Editing a nanobody against the methanesulfonate monooxygenase ferredoxin subunit

Target, the methanesulfonate monooxygenase ferredoxin subunit from Pseudomonadota: MNADDPTWSKLCSLAELKEDALHPMEIDGIPVLVVNGRDKRLVIPRSCPHMANSLAEGAFDGHVLTCTKHLWQWSIDEGGEPVGMAEAPLLCYETLESNGELFCRAATELKYEHEDDDA

Starting nanobody, numbered sequentially along its chain: QVQLVETGGGLVQAGGSLRLSCAASGNISSFYTVGWYRQAPGKQRELVAAIIRNDIIVYADSVQGRFTISRDNAKNAVYLQMNSLTPEDTAVYFCNAFSISSRRVGPEDNYWGQGTQVTVSS

Backbone model:
């Protein structure tokens, strides 16, 4: 893949990303969350797959992301696969890393089919 | 390999208090998440309270302000203090612990106790 492909948009410099941290960002008006894990980096929607809670306020230790509303958890090392009590995986945007930059392909905002009926 | 045993359940009148204890056979300070779930007859098991690594505490909305979760690493135990109990709190309460192996997390790292009955009479 080539960062010169116009479907890639620059999201940030890799040097801006703190280890084991969540970075709320925006790409072309679409809110995203960069999950900068110890061993793997993902770019995901900010919405929790369970409910319309924000994952930007979640707990993250570099390996497991936790939504603190209902304790749904995901392994970032396994690409957002559910662990513990979570019943759905994270949706992930396509990414490319080139020359110290992180690029993302986000033509439309990824959304979960699950709608929040009540908290 | 790891066993969780709940104690402290029983019959209590509405407005009363109970303290549940969960004793672990393994080192509880190494678990990523420890917590309590409950299941009333004919209902799905639901989260009550949990302690996540870095001392983040989560409560279900229905128990917020009435229940307090804590842990004692020296005694290898997790506690649930339940105050202002109502008949709607009647359920089997389960201790749960979630452990992370080095680079791998999966359902087999999830441990459950056998449960303790809490019955709140009106």
């Amino acid at each position: 893949m080539n960062a010169d492909d116009p479907t890639w948009s620059k999201l940030c410099s890799l040097a801006e990303l703190k280890e084991d941290a969540l970075h709320p960002m925006e790409i072309d008006g679409i809110p995203v969350l960069v999950v900068n894990g110890r061993d793997k980096r993902l770019v995901i929607p900010r919405s929790c797959p369970h409910m319309a809670n924000s994952l930007a306020e979640g707990a993250f230790d570099g390996h497991v992301l936790t939504c603190t509303k209902h304790l749904w958890q995901w392994s970032i090392d396994e690409g957002g696969e559910p662990v513990g009590m979570a019943e759905a995986p994270l949706l992930c945007y396509e990414t490319l890393e080139s020359n110290g930059e992180l690029f993302c392909r986000a033509a439309t905002e990824l959304k979960y089919e699950h709608e929040d009926d009540d908290a | 390999q790891v066993q969780l045993v709940e104690t402290g359940g029983g019959l209590v009148q509405a407005g009363g208090s109970l303290r549940l204890s969960c004793a672990a056979s393994g080192n509880i300070s190494s678990f990523y998440t420890v917590g309590w779930y409950r299941q009333a007859p004919g209902k799905q098991r639901e989260l009550v309270a949990a302690i996540i690594r870095n001392d983040i505490i989560v409560y279900a909305d229905s128990v917020q302000g009435r229940f307090t979760i804590s842990r004692d690493n020296a005694k290898n135990a997790v506690y649930l203090q339940m105050n202002s109990l109502t008949p709607e709190d009647t359920a089997v309460y389960f201790c749960n612990a979630f452990s992370i192996s080095s680079r791998r997390v999966g359902p087999e790292d999830n441990y459950w106790g056998q449960g303790t009955q809490v019955t709140v009479s009106s």

Every structure and binding outcome here comes from computation, not from experiment.

1. Binder R53, in CDR2, only grazes target D61. What does R53L do?

Prediction: The mutant is predicted to bind better and becomes the baseline. L53 rests against target D61, and binder R103 gains packing and a hydrogen bond with target H63. The arginine formed no salt bridge, so a compact side chain that makes closer contact probably gives up little.

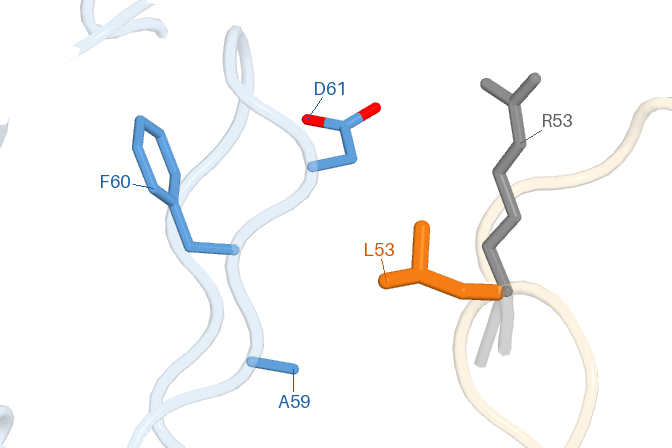
R53L beside target A59, F60 and D61, with the old side chain gray, the new one orange and target residues blue. Each close-up shows one of several predicted models, with close polar atoms joined by dashes; a bond that most other predictions lack is treated as absent in the text.

2. In CDR3, binder F98 lies against target Q73, V83 and G84, while S102 has no stable contact. How does F98R+S102G fare?

Prediction: It is predicted to bind far worse. No reliable pose emerges, so contacts cannot explain the drop, though lost aromatic packing may contribute.

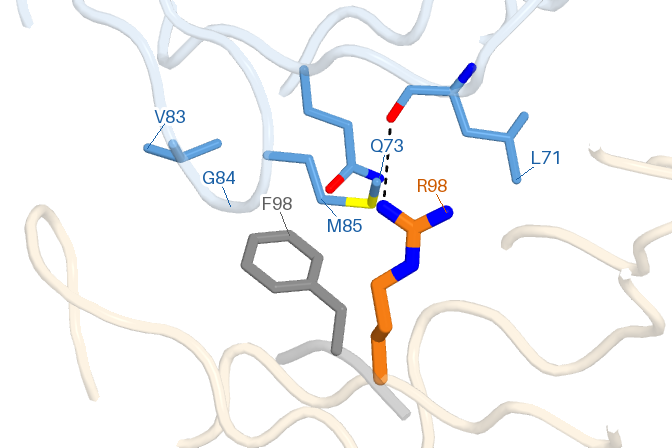
F98R near target L71, Q73, V83, G84 and M85.

3. In CDR2, binder I52 touches target L71, and V58 touches T68 and L71. What follows from I52V+V58R?

Prediction: Worse binding is expected. R58 hydrogen-bonds to target T68 but leaves L71, and V52 only skims the surface. Binder R103 also loses target H63. The new bond apparently cannot make up for thinner hydrophobic cover around L71.

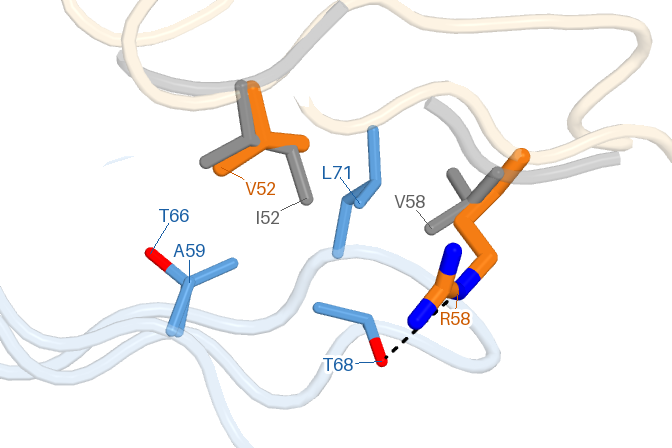
I52V+V58R with target A59, T66, T68 and L71.

4. Binder F98 covers target Q73, V83 and G84, and nearby I100 brushes V64 and V83. What about F98R+I100L?

Prediction: This mutant is predicted to bind worse. R98 hydrogen-bonds to target Q73 and L100 settles against V64, but position 98 no longer covers V83 or G84. Binder W112 loses target M85, and R103 its bond to H63. The lost contacts plausibly outweigh the gains.

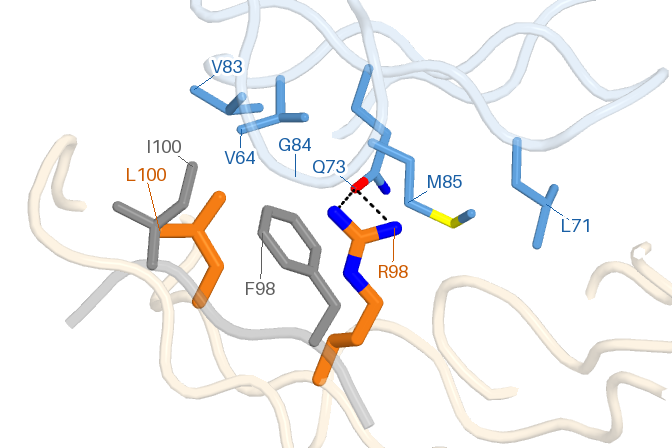
F98R+I100L among target V64, Q73, V83, G84 and M85.

5. Binder T33, in CDR1, hydrogen-bonds to target Q73 and, like I52, contacts target L71. What is the effect of T33S+I52T?

Prediction: Modelled binding is worse. S33 keeps L71 but loses the Q73 bond, T52 makes only glancing contacts, and binder R103 leaves target H63. Both new side chains are smaller and may underfill the site, though their effects cannot be separated.

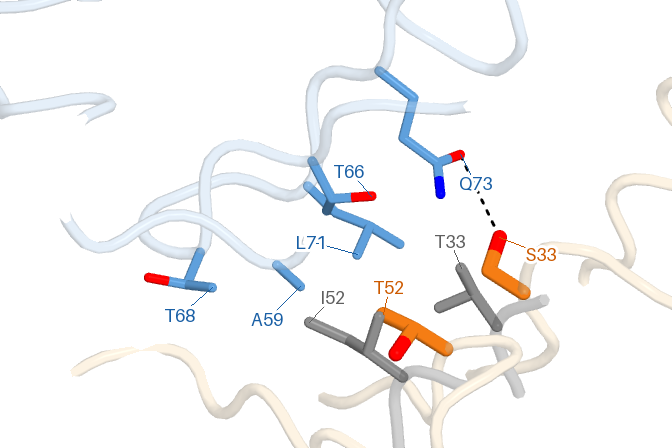
T33S+I52T facing target A59, T66, L71 and Q73.

6. In CDR3, binder R103 packs and hydrogen-bonds with target H63, and V105 leans on target E78. How does R103I+V105L compare?

Prediction: It is predicted to bind about as well, and the baseline stays. L105 keeps E78, while I103 merely brushes target D77. This suggests that the H63 contacts are dispensable here.

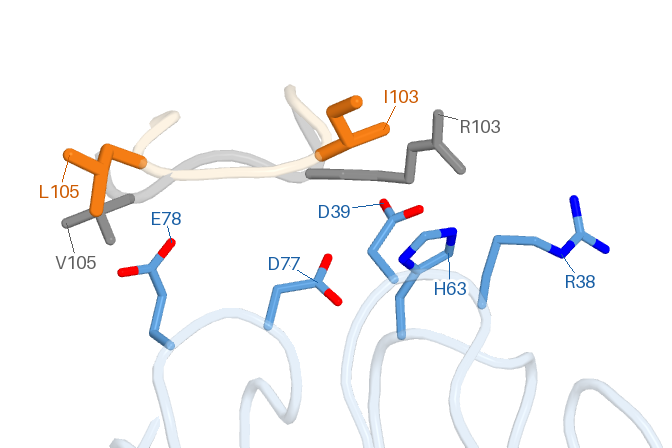
R103I+V105L near target H63, D77 and E78.

7. Binder F98 sits on target Q73, V83 and G84, while CDR3 residue N110 lightly meets G84 and M85. What does F98I+N110I bring?

Prediction: Computed binding is essentially unchanged, and neither edit is kept. Both isoleucines contact target G84, and I98 also reaches M85, while binder R103 loses target H63. Together, two aliphatic side chains may stand in for one ring.

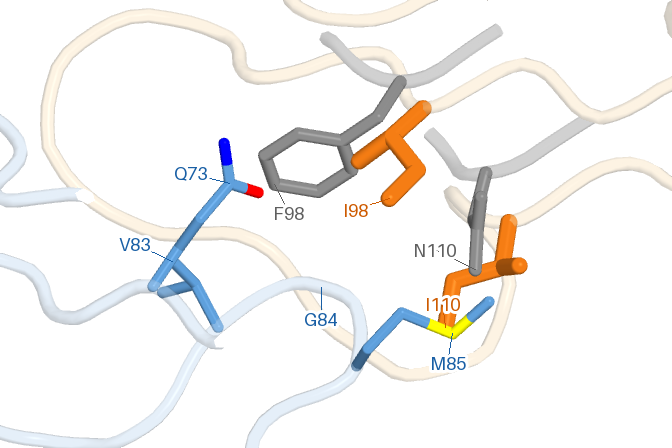
F98I+N110I with target Q73, V83, G84 and M85.

8. Binder T33 engages target L71 and Q73, and F98 engages Q73, V83 and G84. What happens with T33D+F98P?

Prediction: The pair is predicted to bind far worse, with no dependable pose to inspect. In general, burying an aspartate is costly, and proline can distort the strand leading into CDR3. Either could matter.

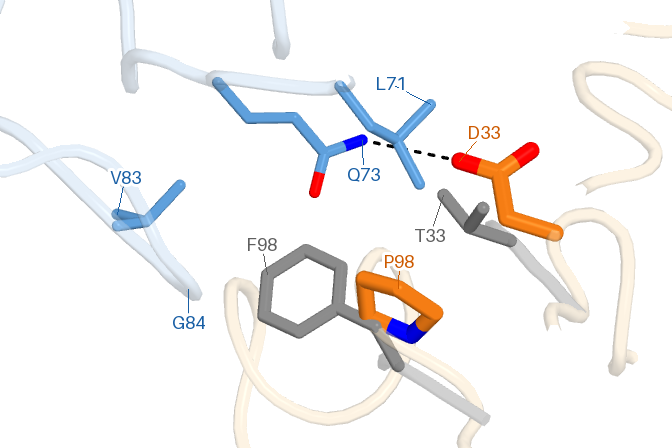
T33D+F98P near target L71, Q73, V83 and G84.

9. What does F98R do alone, replacing the binder ring that meets target Q73, V83 and G84?

Prediction: On this baseline, it is predicted to bind worse. R98 hydrogen-bonds to Q73 and keeps G84 but loses V83. Binder I100 gains target V64, and R103 trades its H63 hydrogen bond for a salt bridge to target D39. Leaving V83 poorly covered is a possible cause.

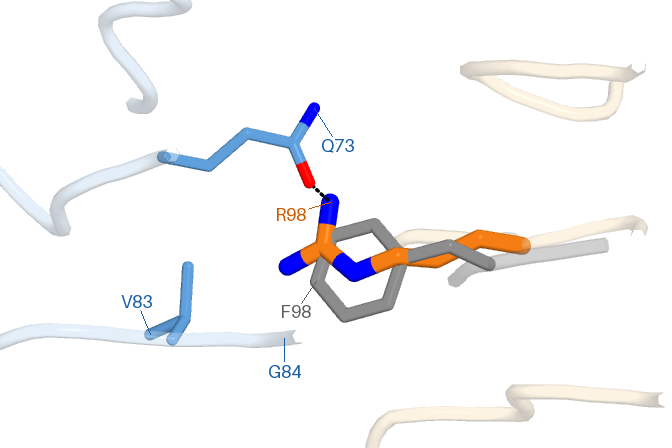
F98R beside target Q73, V83 and G84.

10. Binder Y32, in CDR1, rests on target V64, and I52 on target L71. How does Y32W+I52L turn out?

Prediction: Far worse binding is predicted. The placement is too uncertain to show why, but tryptophan's bulk or leucine's different branching might spoil the fit.

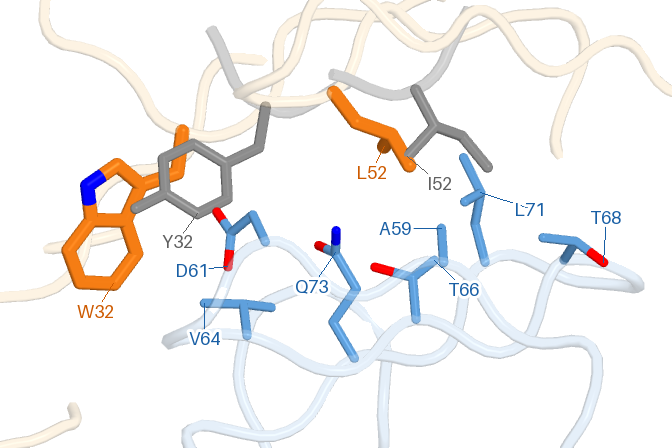
Y32W+I52L among target V64, T66, L71 and Q73.

11. Binder I52 contacts target L71, while R104 in CDR3 just reaches target E78. What comes of I52T+R104Y?

Prediction: The mutant is predicted to bind far worse and has no trustworthy pose. Every replacement of I52 so far has accompanied a decline, hinting that its shape matters, although none was made alone.

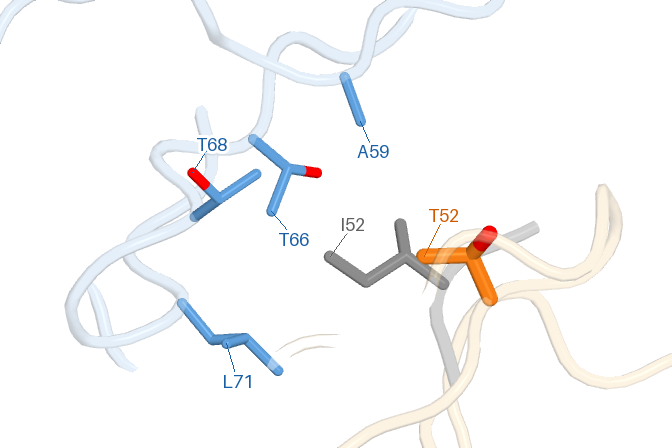
I52T, laid onto the baseline's pose, with target A59, T66, T68 and L71.

12. F98Y adds a hydroxyl to the binder ring lying on target Q73, V83 and G84. What is the result?

Prediction: Binding is computed to be worse. Y98 retains only V83, so accommodating the hydroxyl probably shifts the ring off the rest of the patch.

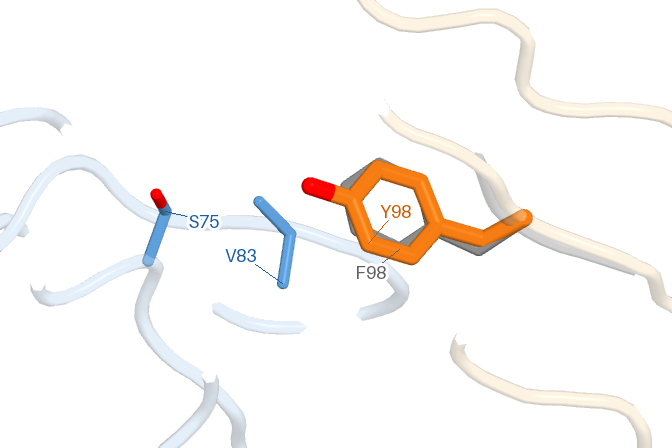
F98Y with target S75 and V83, the old binder laid onto the new pose.

13. Binder F98 spans target Q73, V83 and G84, and V105 touches target E78. Where does F98S+V105R land?

Prediction: It is predicted to bind worse. S98 scarcely reaches Q73, and R105 finds no lasting partner despite the negative charge of E78. Binder S102 gains a backbone hydrogen bond to target S75, but T33 loses its Q73 bond and R103 loses H63. Serine is probably too small to fill the ring's place.

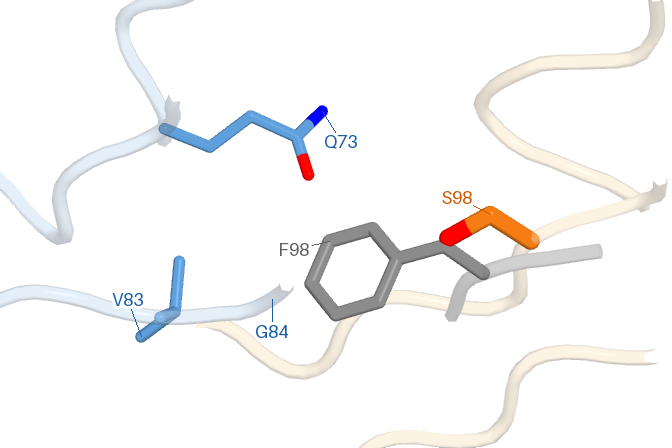
F98S beside target Q73, V83 and G84.

14. Binder I56, in CDR2, makes faint contact with target A59. What does I56D change?

Prediction: Expected binding is worse, and D56 holds no stable contact. So small a contact change explains little, though a carboxylate may be unwelcome near the nonpolar alanine.

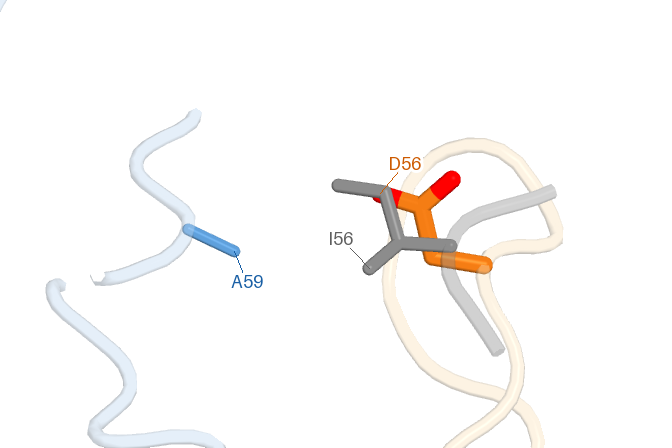
I56D beside target A59.

15. Binder Y32 lies against target V64, and S102 has no regular partner. How does Y32H+S102G do?

Prediction: It is predicted to bind better, and both edits join R53L in the baseline. H32 keeps V64 and adds a hydrogen bond to target Q73. G102 remains unengaged, and binder R103 loses its bond to target H63. The smaller polar ring may suit this spot, but glycine's backbone freedom could also contribute.

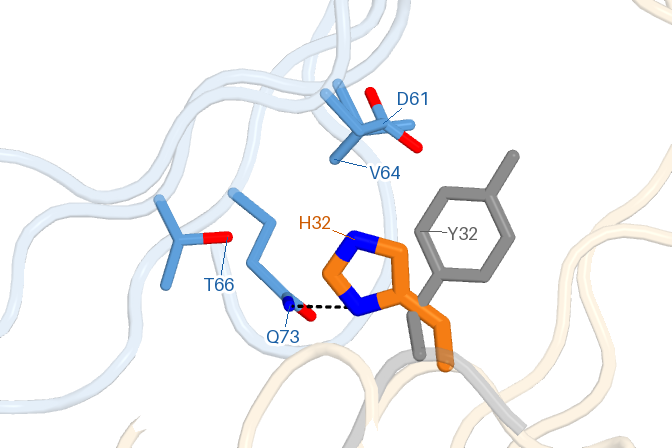
Y32H with target D61, V64, T66 and Q73.

16. Binder F98 still covers target Q73, V83 and G84, while E108 in CDR3 makes no consistent contact. What does F98R+E108N do?

Prediction: This mutant is predicted to bind far better and becomes the baseline. R98 hydrogen-bonds to target Q73 and the L71 backbone and lies against M85. N108 covers target V83 and bonds to the G84 backbone. Binder I100 gains V83, the G102 backbone bonds to target S75, and R103 regains its H63 bond, although A50 loses L71. N108 and I100 seem to take over the ring's patch, freeing arginine for polar contacts. Removing a negative charge near an acidic target may help too. The baseline has changed since F98R was tried alone, so E108N cannot take sole credit.

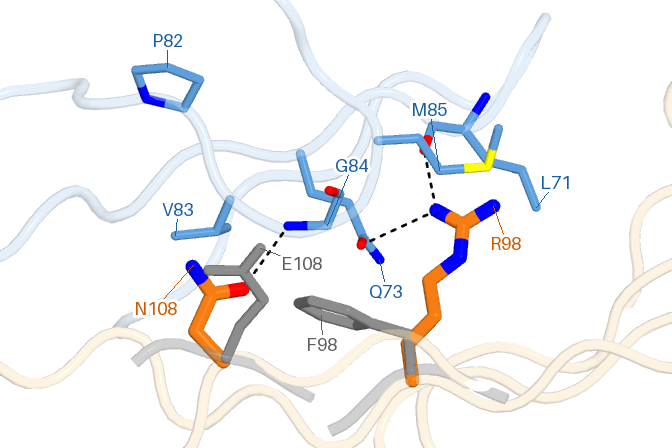
F98R+E108N among target L71, Q73, V83, G84 and M85.

17. The backbone of binder G102 hydrogen-bonds to target S75. What happens when G102A adds a methyl group?

Prediction: The mutant is predicted to bind far worse. A102 keeps that bond and touches target H63 and D77. Binder I52 gains target A59 and I100 gains Q73, but H32 loses V64 and R103 loses H63. The methyl probably nudges the loop and its neighbours out of position.

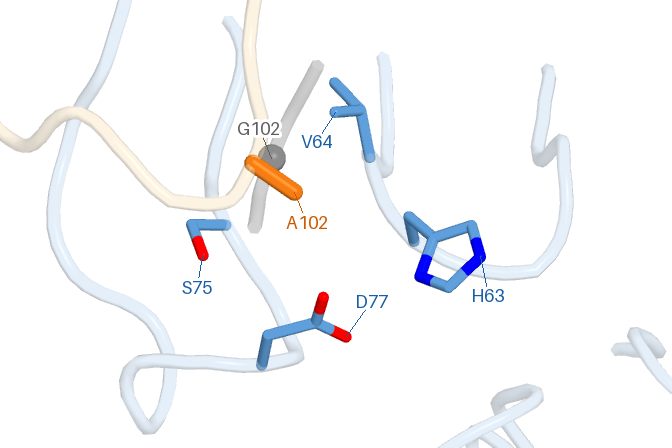
G102A near target H63, V64, S75 and D77.

The best design carries Y32H+R53L+F98R+S102G+E108N and is predicted to bind far better than the start, in a confidently modelled pose: QVQLVETGGGLVQAGGSLRLSCAASGNISSFHTVGWYRQAPGKQRELVAAIILNDIIVYADSVQGRFTISRDNAKNAVYLQMNSLTPEDTAVYFCNARSISGRRVGPNDNYWGQGTQVTVSS

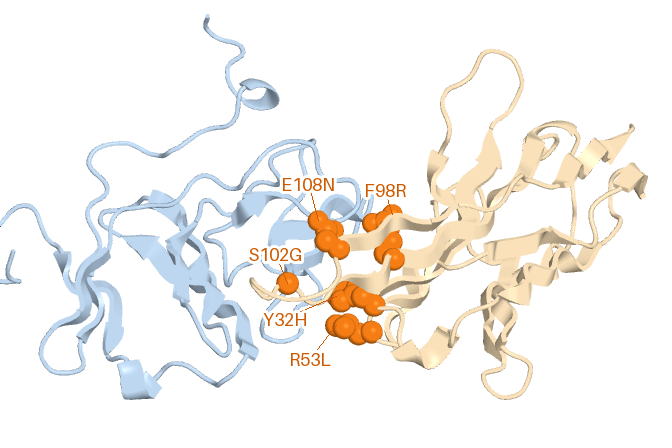
The final complex, with the target pale blue, the binder pale orange and side chains that differ from the start as orange spheres.

The predictions favor a binder that surrounds target Q73 with hydrogen bonds, here from H32, T33 and R98, while covering the nonpolar surface nearby. Binder L47, I52 and V58 cover target L71, H32 and I100 cover V64, and Y37, R98 and W112 meet M85. Leucine is favored over arginine at binder position 53, against target D61, and the binder's own D61 pairs with target K69.

Binder position 98 depends on its company. Phenylalanine serves, as does isoleucine paired with I110, whereas arginine is favored only alongside N108, H32 and G102. In that setting, glycine is strongly preferred to alanine at 102, while positions 103 and 105 looked more tolerant on an earlier baseline. The predictions argue against tyrosine at 98, aspartate at 56 and, on the evidence of paired edits only, serine or proline at 98, tryptophan at 32 and replacing T33 or I52.